Engineer: How does an antibody grip a mostly helical surface where greasy patches lie among acidic and basic side chains? The target is a bacterial bAvd-like domain-containing protein.

Target sequence: MSSGSIPTVYVQWETFLHWLLDRTEGFPKRLRFTLTSRIDNRALDVFERLVEARYSRDKINLLSAINRDLEILRLLLRIAHDRRALDHRAFDHATVQIDTTGRMIGGWLRQQRQRSNTR

Starting Fv: VH: EVQLVESGGGLVQPGGSLRLSCAASGFTFNYRYMHWVRQAPGKGLEWVASISRSFSLTYYADSVKGRFTISADTSKNTAYLQMNSLRAEDTAVYYCARDGKPDTPIPFGYWGQGTLVTVSS VL: DIQMTQSPSSLSASVGDRVTITCRASQSIDDFLAWYQQKPGKAPKLLIYSADSLQSGVPSRFSGSRSGTDFTLTISSLQPEDFATYYCQQGFTDGITFGQGTKVEIK

Predicted complex (target, then binder):
């Protein structure tokens, strides 16, 4: 059976990205140019790197950078929760989505390292 | 309530064309992938194509790439599958589907009833 | 490509029997596996997602489990309405792939 070329991790991240941007739109104005912008930019950077990884021969470096972005996002979202910009349910949801993406990135990295080590 | 209704199936000769429609209700085409999955008579399920409405990204199974085009019209809340250069092996019931879980990228939680495409001479 | 090998291709069982259906992935897919039920002439219906999570509205006699790359759908006490074909589906990192299906026939 021919497998499709749909990049499953893009479906995961694009869905979360829109949810997250809707949440950060509601953050207090005092956070707009600090916490909000950092969260939004980091989440958009992940999506941009995912798209680049589709076409690049340097996938391992891009996927590793996404892992670092995901760690930074976890921190920023914990801060947003601590400052009551995210309620507990929204924070739990975001945590699950970031962890799910991280497991997909890990799987993709494993595939790329296996292809590099053709034995 | 989310509903998906396919239409446009029928009998067509090899080399012909058909356009399938998937009319959606109960949600808008915002930031969600829509999918086409087909099932040949007596056979299993095969993914065909996907589209992200918001980014116009499209994806195709190798068996249909270059012959089929997935698209969407947000004003009509409808996805389409344009099928060209049809072959006998394209004979199947075609389902449209949408993911239904925000924390899981690929369970197809919502399906239409299907529309039959028969390609024969 | 990630291939899903589903077994058995068909089985016959009596009402009340415990039925198990297996899917094996050709590589690790973590828990990104779904199970569908399809009755003749109808669209597939999602039963299980994330390997072992029961979809809303699905009877509790259905359950899913994972051991490494082996996934199992279990029907604890088969009912007449469970006559159907069952499909697994992976959706990890490498596209979308369905198993070949398992037809469950009620004696």
């Amino acid at each position: 059976m021919s497998s499709g070329s749909i990049p499953t991790v893009y479906v995961q991240w694009e869905t979360f990205l829109h949810w997250l941007l809707d949440r950060t739109e509601g953050f207090p104005k005092r956070l707009r140019f600090t916490l909000t912008s950092r969260i939004d930019n980091r989440a958009l950077d992940v999506f941009e790197r995912l798209v680049e990884a589709r076409y690049s021969r340097d996938k391992i470096n891009l996927l590793s950078a996404i892992n670092r972005d995901l760690e930074i996002l976890r921190l920023l979202l914990r801060i947003a929760h601590d400052r009551r910009a995210l309620d507990h349910r929204a924070f739990d949801h975001a945590t699950v989505q970031i962890d799910t993406t991280g497991r997909m990135i890990g799987g993709w990295l494993r595939q790329q390292r296996q292809r590099s080590n053709t034995r | 309530e989310v509903q998906l209704v396919e239409s446009g199936g029928g009998l067509v000769q090899p080399g012909g064309s058909l356009r399938l429609s998937c009319a959606a209700s109960g949600f808008t085409f915002n930031y969600r992938y829509m999918h086409w999955v087909r099932q040949a008579p007596g056979k299993g399920l095969e993914w065909v194509a996907s589209i992200s409405r918001s980014f116009s990204l499209t994806y195709y199974a190798d068996s249909v790439k270059g012959r089929f085009t997935i698209s969407a019209d947000t004003s009509k809340n409808t996805a389409y599958l344009q099928m060209n250069s049809l072959r006998a092996e394209d004979t199947a019931v075609y389902y449209c589907a949408r993911d239904g879980k925000p924390d899981t990228p690929i369970p197809f939680g919502y399906w239409g009833q299907g529309t039959l495409v028969t390609v024969s001479s | 490509d990630i291939q899903m090998t589903q077994s058995p291709s068909s089985l016959s069982a009596s009402v009340g029997d415990r039925v198990t259906i297996t899917c094996r992935a050709s590589q690790s897919i973590d828990d990104f596996l779904a199970w569908y039920q399809q009755k003749p002439g109808k669209a597939p219906k999602l039963l299980i997602y994330s390997a072992d999570s029961l979809q809303s509205g699905v009877p509790s006699r259905f359950s899913g489990s994972r051991s490494g790359t082996d996934f199992t759908l279990t029907i604890s006490s088969l009912q007449p309405e469970d006559f159907a074909t069952y499909y697994c589906q992976q959706g990890f990192t490498d596209g979308i792939t369905f198993g070949q299906g398992t037809k469950v026939e009620i004696k």

Analyst: It has to cover the nonpolar patches while giving nearby charges a partner. All structures and outcomes here come from computation, not experiment. HC and LC mark the antibody's heavy and light chains, each numbered sequentially, and unmarked residues are the target's.

Engineer: What about HC Tyr31→Asn + HC Ser54→Leu + LC Asp30→Gln + LC Thr93→Asn?

Analyst: HC Tyr31 rests on His18, HC Ser54 grazes Glu14 and His18, LC Asp30 forms a salt bridge with Arg103, and LC Thr93 meets Met104. The mutant comes out far behind the start in the prediction, with no reliable pose. Losing the bridge may contribute, but the swaps cannot be separated.

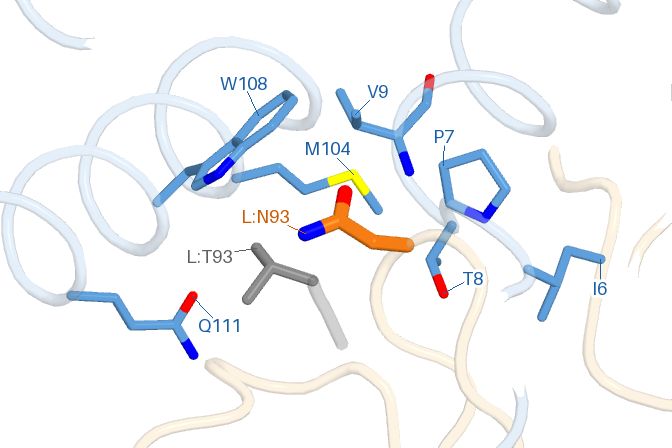
LC Thr93→Asn, overlaid on the earlier pose near Met104 and Trp108, with the old side chain gray, the new one orange and target residues blue. Each close-up shows one of several predicted models, with close polar atoms joined by dashes; the text goes by what most predictions agree on, which may be fewer bonds.

Engineer: And HC Tyr31→Val + HC Tyr59→Phe + LC Phe32→Tyr?

Analyst: Besides HC Tyr31 on His18, this involves HC Tyr59 against Ile6, Pro7 and Arg54, and LC Phe32 against Thr100, Arg103 and Met104. It is a predicted loss. The pose is too uncertain to show which altered aromatic matters.

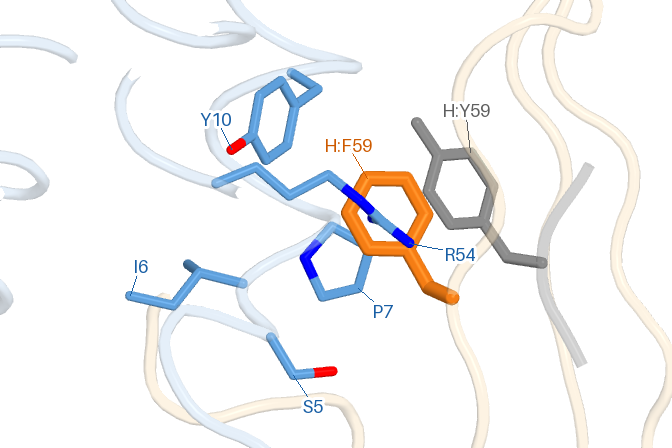
HC Tyr59→Phe beside Ile6, Pro7 and Arg54.

Engineer: What does LC Asp30→Ala do alone?

Analyst: The aspartate both packs and pairs with Arg103. The predicted loss is large, and no dependable pose emerges. Neither alanine nor the earlier glutamine is charged, so the carboxylate probably helps anchor the antibody.

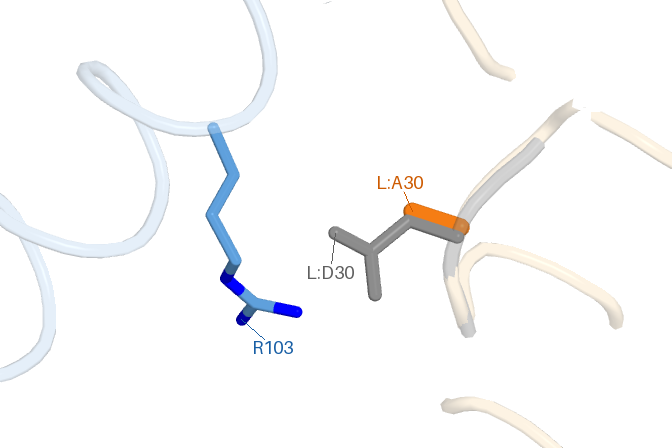
LC Asp30→Ala, overlaid on the earlier pose beside Arg103.

Engineer: How about HC Tyr33→Val + HC Asp103→Glu + LC Asp31→Glu + LC Gly95→Met?

Analyst: HC Tyr33 covers Ile6 and Val11 and hydrogen-bonds to Glu14. HC Asp103 brushes Gln12 and Gln97, LC Asp31 pairs with Arg103, and the LC Gly95 backbone bonds to Ile6 and Thr8. The prediction puts this far behind, without a credible pose. Removing the tyrosine or crowding the glycine's position could each be responsible.

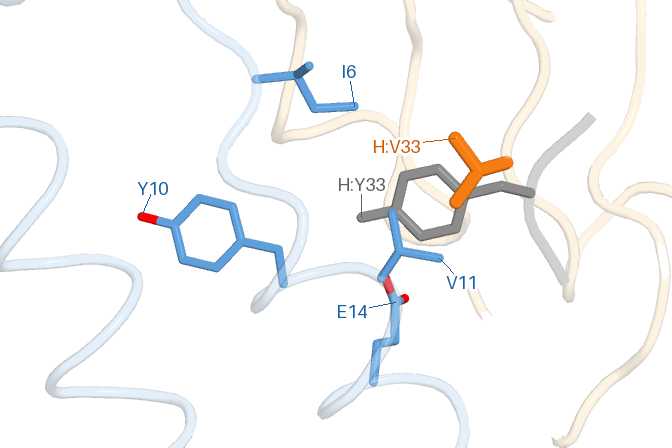
HC Tyr33→Val near Ile6, Val11 and Glu14.

Engineer: What happens with HC Ile106→Leu?

Analyst: The isoleucine makes no lasting target contact. This mutant comes out ahead in the prediction and becomes the working design. Leucine reaches Thr8, although HC Asp62 loses its hydrogen bond to Ser2. Branching farther from the backbone probably lets the same volume fit better.

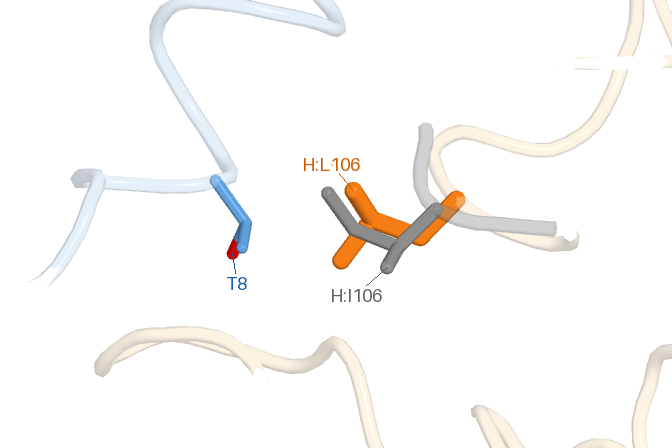
HC Ile106→Leu beside Thr8.

Engineer: And HC Pro102→Val + LC Gly91→Val + LC Thr93→Asn + LC Ile96→Phe?

Analyst: HC Pro102 skims His93 and Gln97, and LC Gly91 skims Thr8 and Met104. LC Thr93 lies against Met104 and Trp108, and LC Ile96 against Ile6. The result is a large predicted gain, so all four carry forward. LC Phe96 packs on Pro7 and Thr8, while the other new residues touch only lightly. HC Trp47 shifts from Ser5 and Ile6 to Pro7, and HC Leu57 gains Phe47 and Arg54. The target's N-terminal segment seems to settle differently, though no single swap can claim the credit.

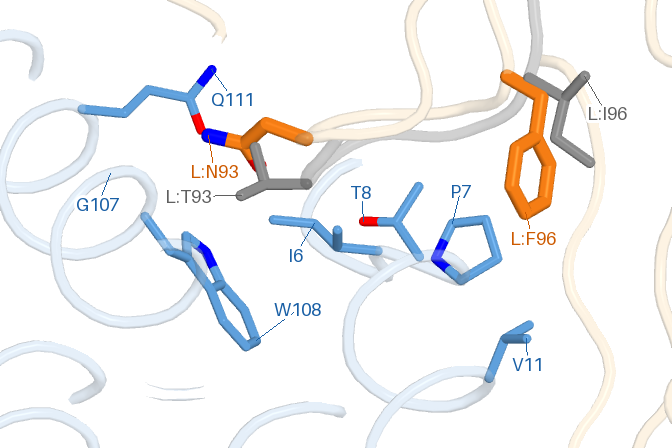
LC Thr93→Asn + LC Ile96→Phe, with Pro7, Thr8, Trp108 and Gln111.

Engineer: What about HC Asn30→Ile + HC Tyr33→Thr + HC Ser52→Asn + HC Tyr59→Val?

Analyst: HC Asn30 has no steady contact, and HC Ser52 just reaches Glu14. HC Tyr33 covers Tyr10 and Val11 and bonds to Glu14, while HC Tyr59 spans Ser5 to Pro7 plus Tyr10 and bonds to Arg54. This falls far behind the working design in the prediction. HC Asn52 bonds to Glu14, but HC Thr33 keeps only Val11 and HC Val59 only Pro7. Short side chains apparently cannot replace the tyrosines' broad rings and hydroxyl reach.

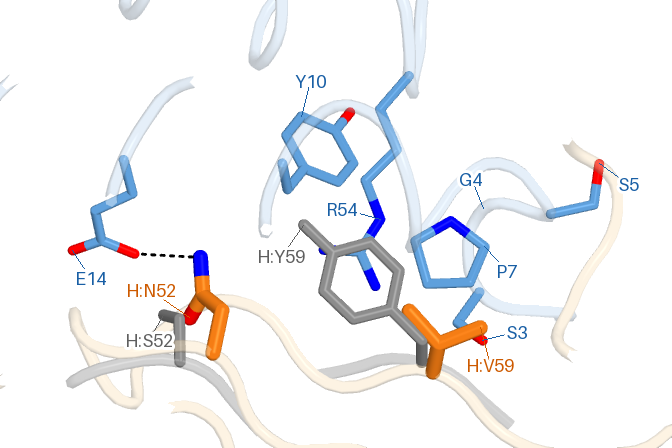
HC Tyr59→Val + HC Ser52→Asn, with Pro7, Tyr10, Glu14 and Arg54.

Engineer: And HC Leu106→Trp?

Analyst: The leucine now nestles among Thr8, Val11 and Met104. Tryptophan brings a large predicted loss and no trustworthy pose. The space likely suits leucine's shape and is too tight for an indole.

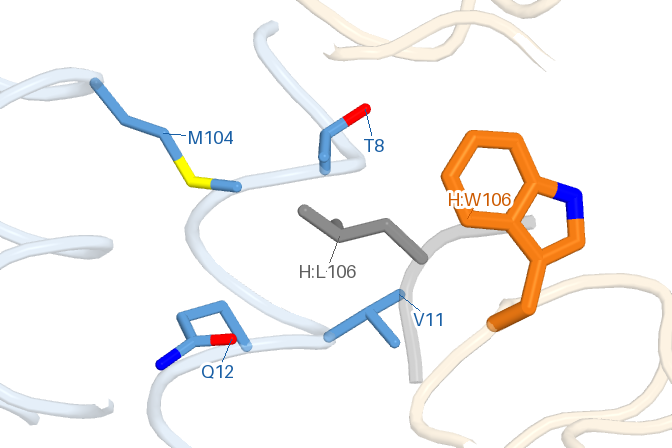
HC Leu106→Trp among Thr8, Val11, Gln12 and Met104.

Engineer: How does HC Ser52→Ala + HC Asp99→Phe + HC Val102→Pro fare?

Analyst: The old contacts are all light: HC Ser52 with Glu14, HC Asp99 with Val11 and Thr15, and HC Val102 with Thr15, Trp19, His93 and Gln97. The mutant lands far behind in the prediction. HC Phe99 packs on Val11, but HC Tyr31 loses His18, HC Tyr33 loses Tyr10 and HC Trp47 loses Pro7. The new bulk or the proline may displace neighboring loops.

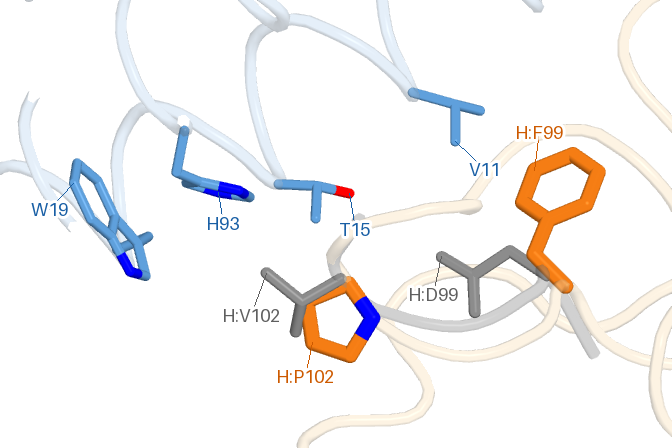
HC Val102→Pro + HC Asp99→Phe, with Val11, Thr15, Trp19 and His93.

Engineer: What about HC Tyr31→Phe + HC Ser52→Asp + LC Phe96→Tyr?

Analyst: These positions meet His18, Glu14 (faintly), and Pro7 and Thr8, respectively. Here the predicted loss is large, and the pose is unresolved. Aspartate beside Glu14 could repel it, and the added hydroxyl may not fit near Pro7.

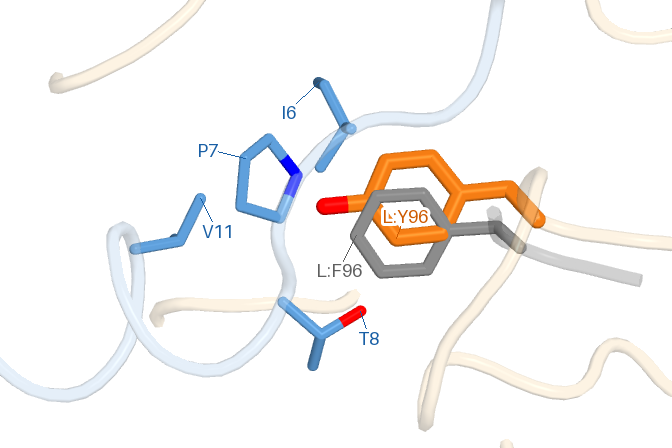
LC Phe96→Tyr near Pro7 and Thr8.

Engineer: And HC Tyr31→Arg + HC Ser56→Gly + HC Asp103→Glu?

Analyst: HC Tyr31 lies on His18, and HC Ser56 has no stable contact. HC Asp103 hydrogen-bonds to His93 and, through a backbone bond, to Gln97. This is a predicted gain and becomes the working design. HC Arg31 keeps His18 and adds a salt bridge to Asp22. HC Glu103 packs on His93 and retains the Gln97 bond, while HC Gly56 stays clear. The new charge pair is a plausible cause, but it is not isolated.

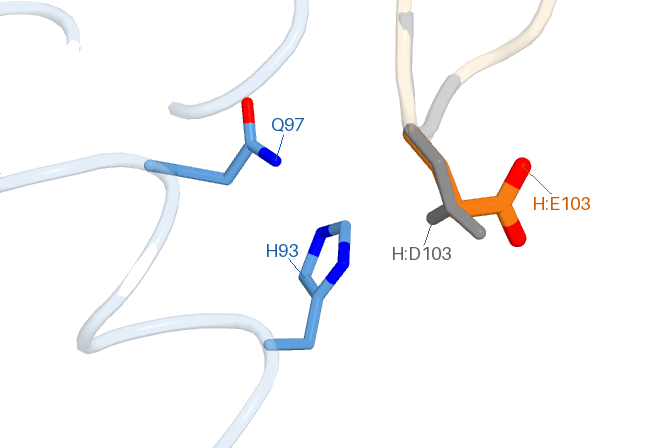
HC Asp103→Glu beside His93 and Gln97.

Engineer: How about HC Arg32→Tyr + HC Asp99→Asn + LC Asp52→Ser?

Analyst: Only HC Asp99 contacts the target, grazing Val11 and Thr15. The prediction is about level, so the working design stays. HC Asn99 packs on Val11 without evident benefit, and the others still make no steady contact.

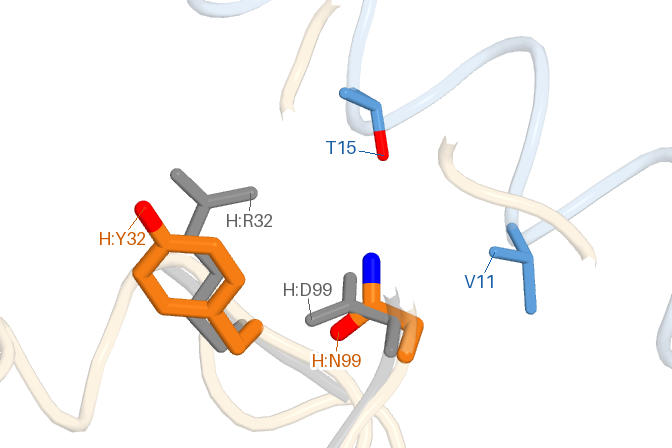
HC Asp99→Asn + HC Arg32→Tyr, with Val11 and Thr15.

Engineer: And HC Arg32→Ser alone?

Analyst: The arginine has no persistent target contact. The mutant comes out behind in the prediction. Serine has none either, so contacts do not explain it. Since tyrosine was tolerated in combination, a large side chain may support the loop.

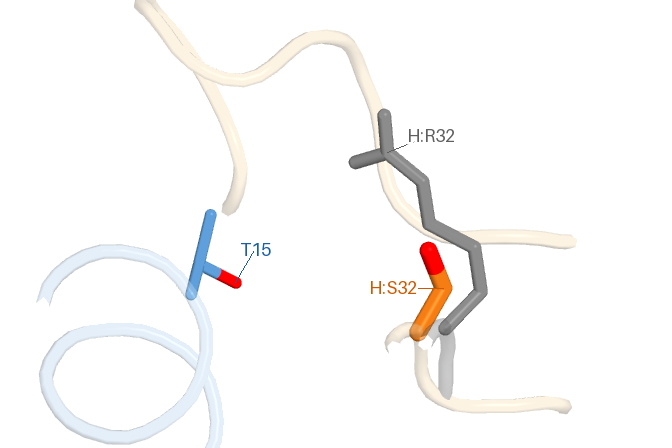
HC Arg32→Ser near Thr15.

Engineer: What does LC Phe96→Ser do?

Analyst: The ring sits against Pro7 and Thr8. A large predicted loss follows. Serine loses touch with the target, HC Trp47 slides from Pro7 to Gly4 and Ser5, and HC Leu57 loses Arg54. The phenyl ring probably holds the N-terminal segment in place.

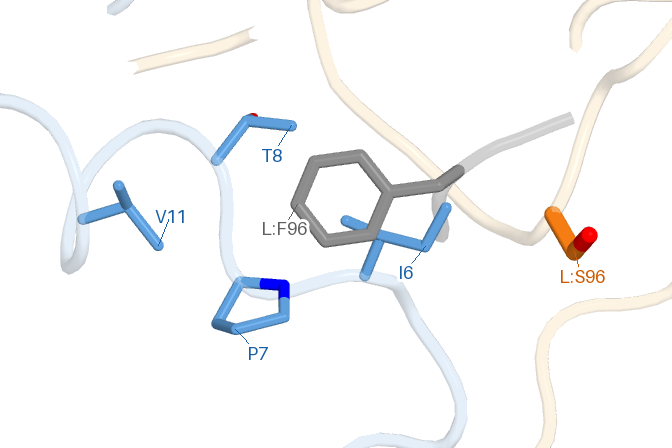
LC Phe96→Ser near Pro7 and Thr8.

Engineer: And HC Arg31→Ile + LC Phe32→Glu + LC Gly95→Met?

Analyst: HC Arg31 engages His18 and Asp22, LC Phe32 covers Thr100, Arg103 and Met104, and LC Gly95 brushes Pro7 and Thr8. The mutant ends up far behind in the prediction, with no convincing pose. Lost charge pairing, lost aromatic packing and crowding are all possible causes.

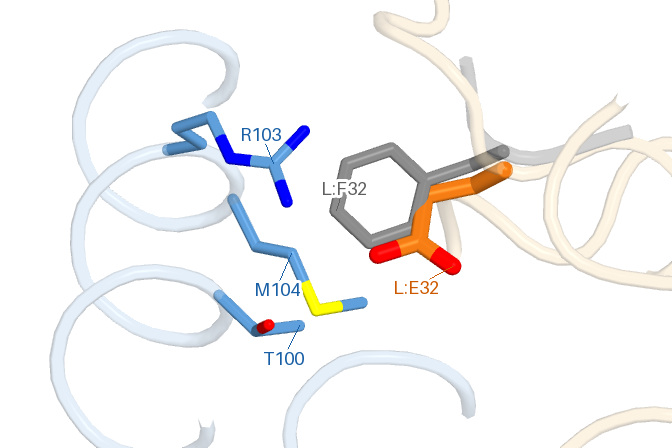
LC Phe32→Glu, overlaid on the earlier pose with Thr100, Arg103 and Met104.

Engineer: Which design is best overall?

Analyst: The one carrying HC Tyr31→Arg + HC Ser56→Gly + HC Pro102→Val + HC Asp103→Glu + HC Ile106→Leu + LC Gly91→Val + LC Thr93→Asn + LC Ile96→Phe. It comes out far ahead of the start in the prediction, with a confidently modelled interface.

Final Fv: VH: EVQLVESGGGLVQPGGSLRLSCAASGFTFNRRYMHWVRQAPGKGLEWVASISRSFGLTYYADSVKGRFTISADTSKNTAYLQMNSLRAEDTAVYYCARDGKVETPLPFGYWGQGTLVTVSS VL: DIQMTQSPSSLSASVGDRVTITCRASQSIDDFLAWYQQKPGKAPKLLIYSADSLQSGVPSRFSGSRSGTDFTLTISSLQPEDFATYYCQQVFNDGFTFGQGTKVEIK

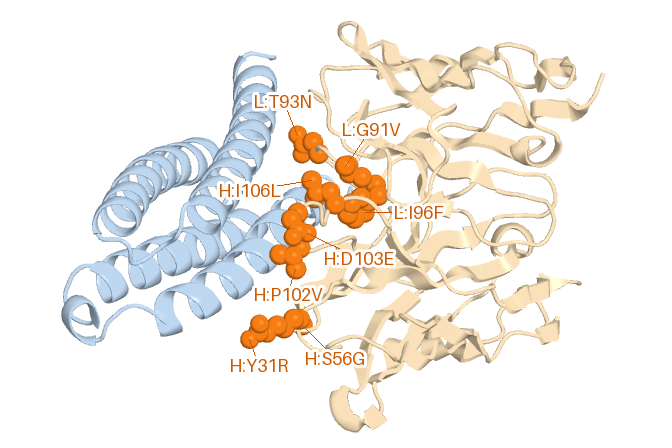
The final complex, with the target pale blue, the binder pale orange and side chains changed from the start as orange spheres.

Engineer: So what does this target want?

Analyst: The predictions favor fitted nonpolar packing flanked by complementary charges. Single swaps support phenylalanine at LC 96 against Pro7 and Thr8, leucine at HC 106 among Thr8, Val11 and Met104, and aspartate at LC 30 for Arg103. With less direct evidence, they favor tyrosines at HC 33 and HC 59 for Glu14 and Arg54, arginine at HC 31 for Asp22, and phenylalanine at LC 32 over Met104. They disfavor neutralizing LC 30, overfilling HC 106, and shrinking LC 96 or HC 32. Methionine at LC 95 and acid at HC 52 are also suspect, though both appear only alongside other swaps.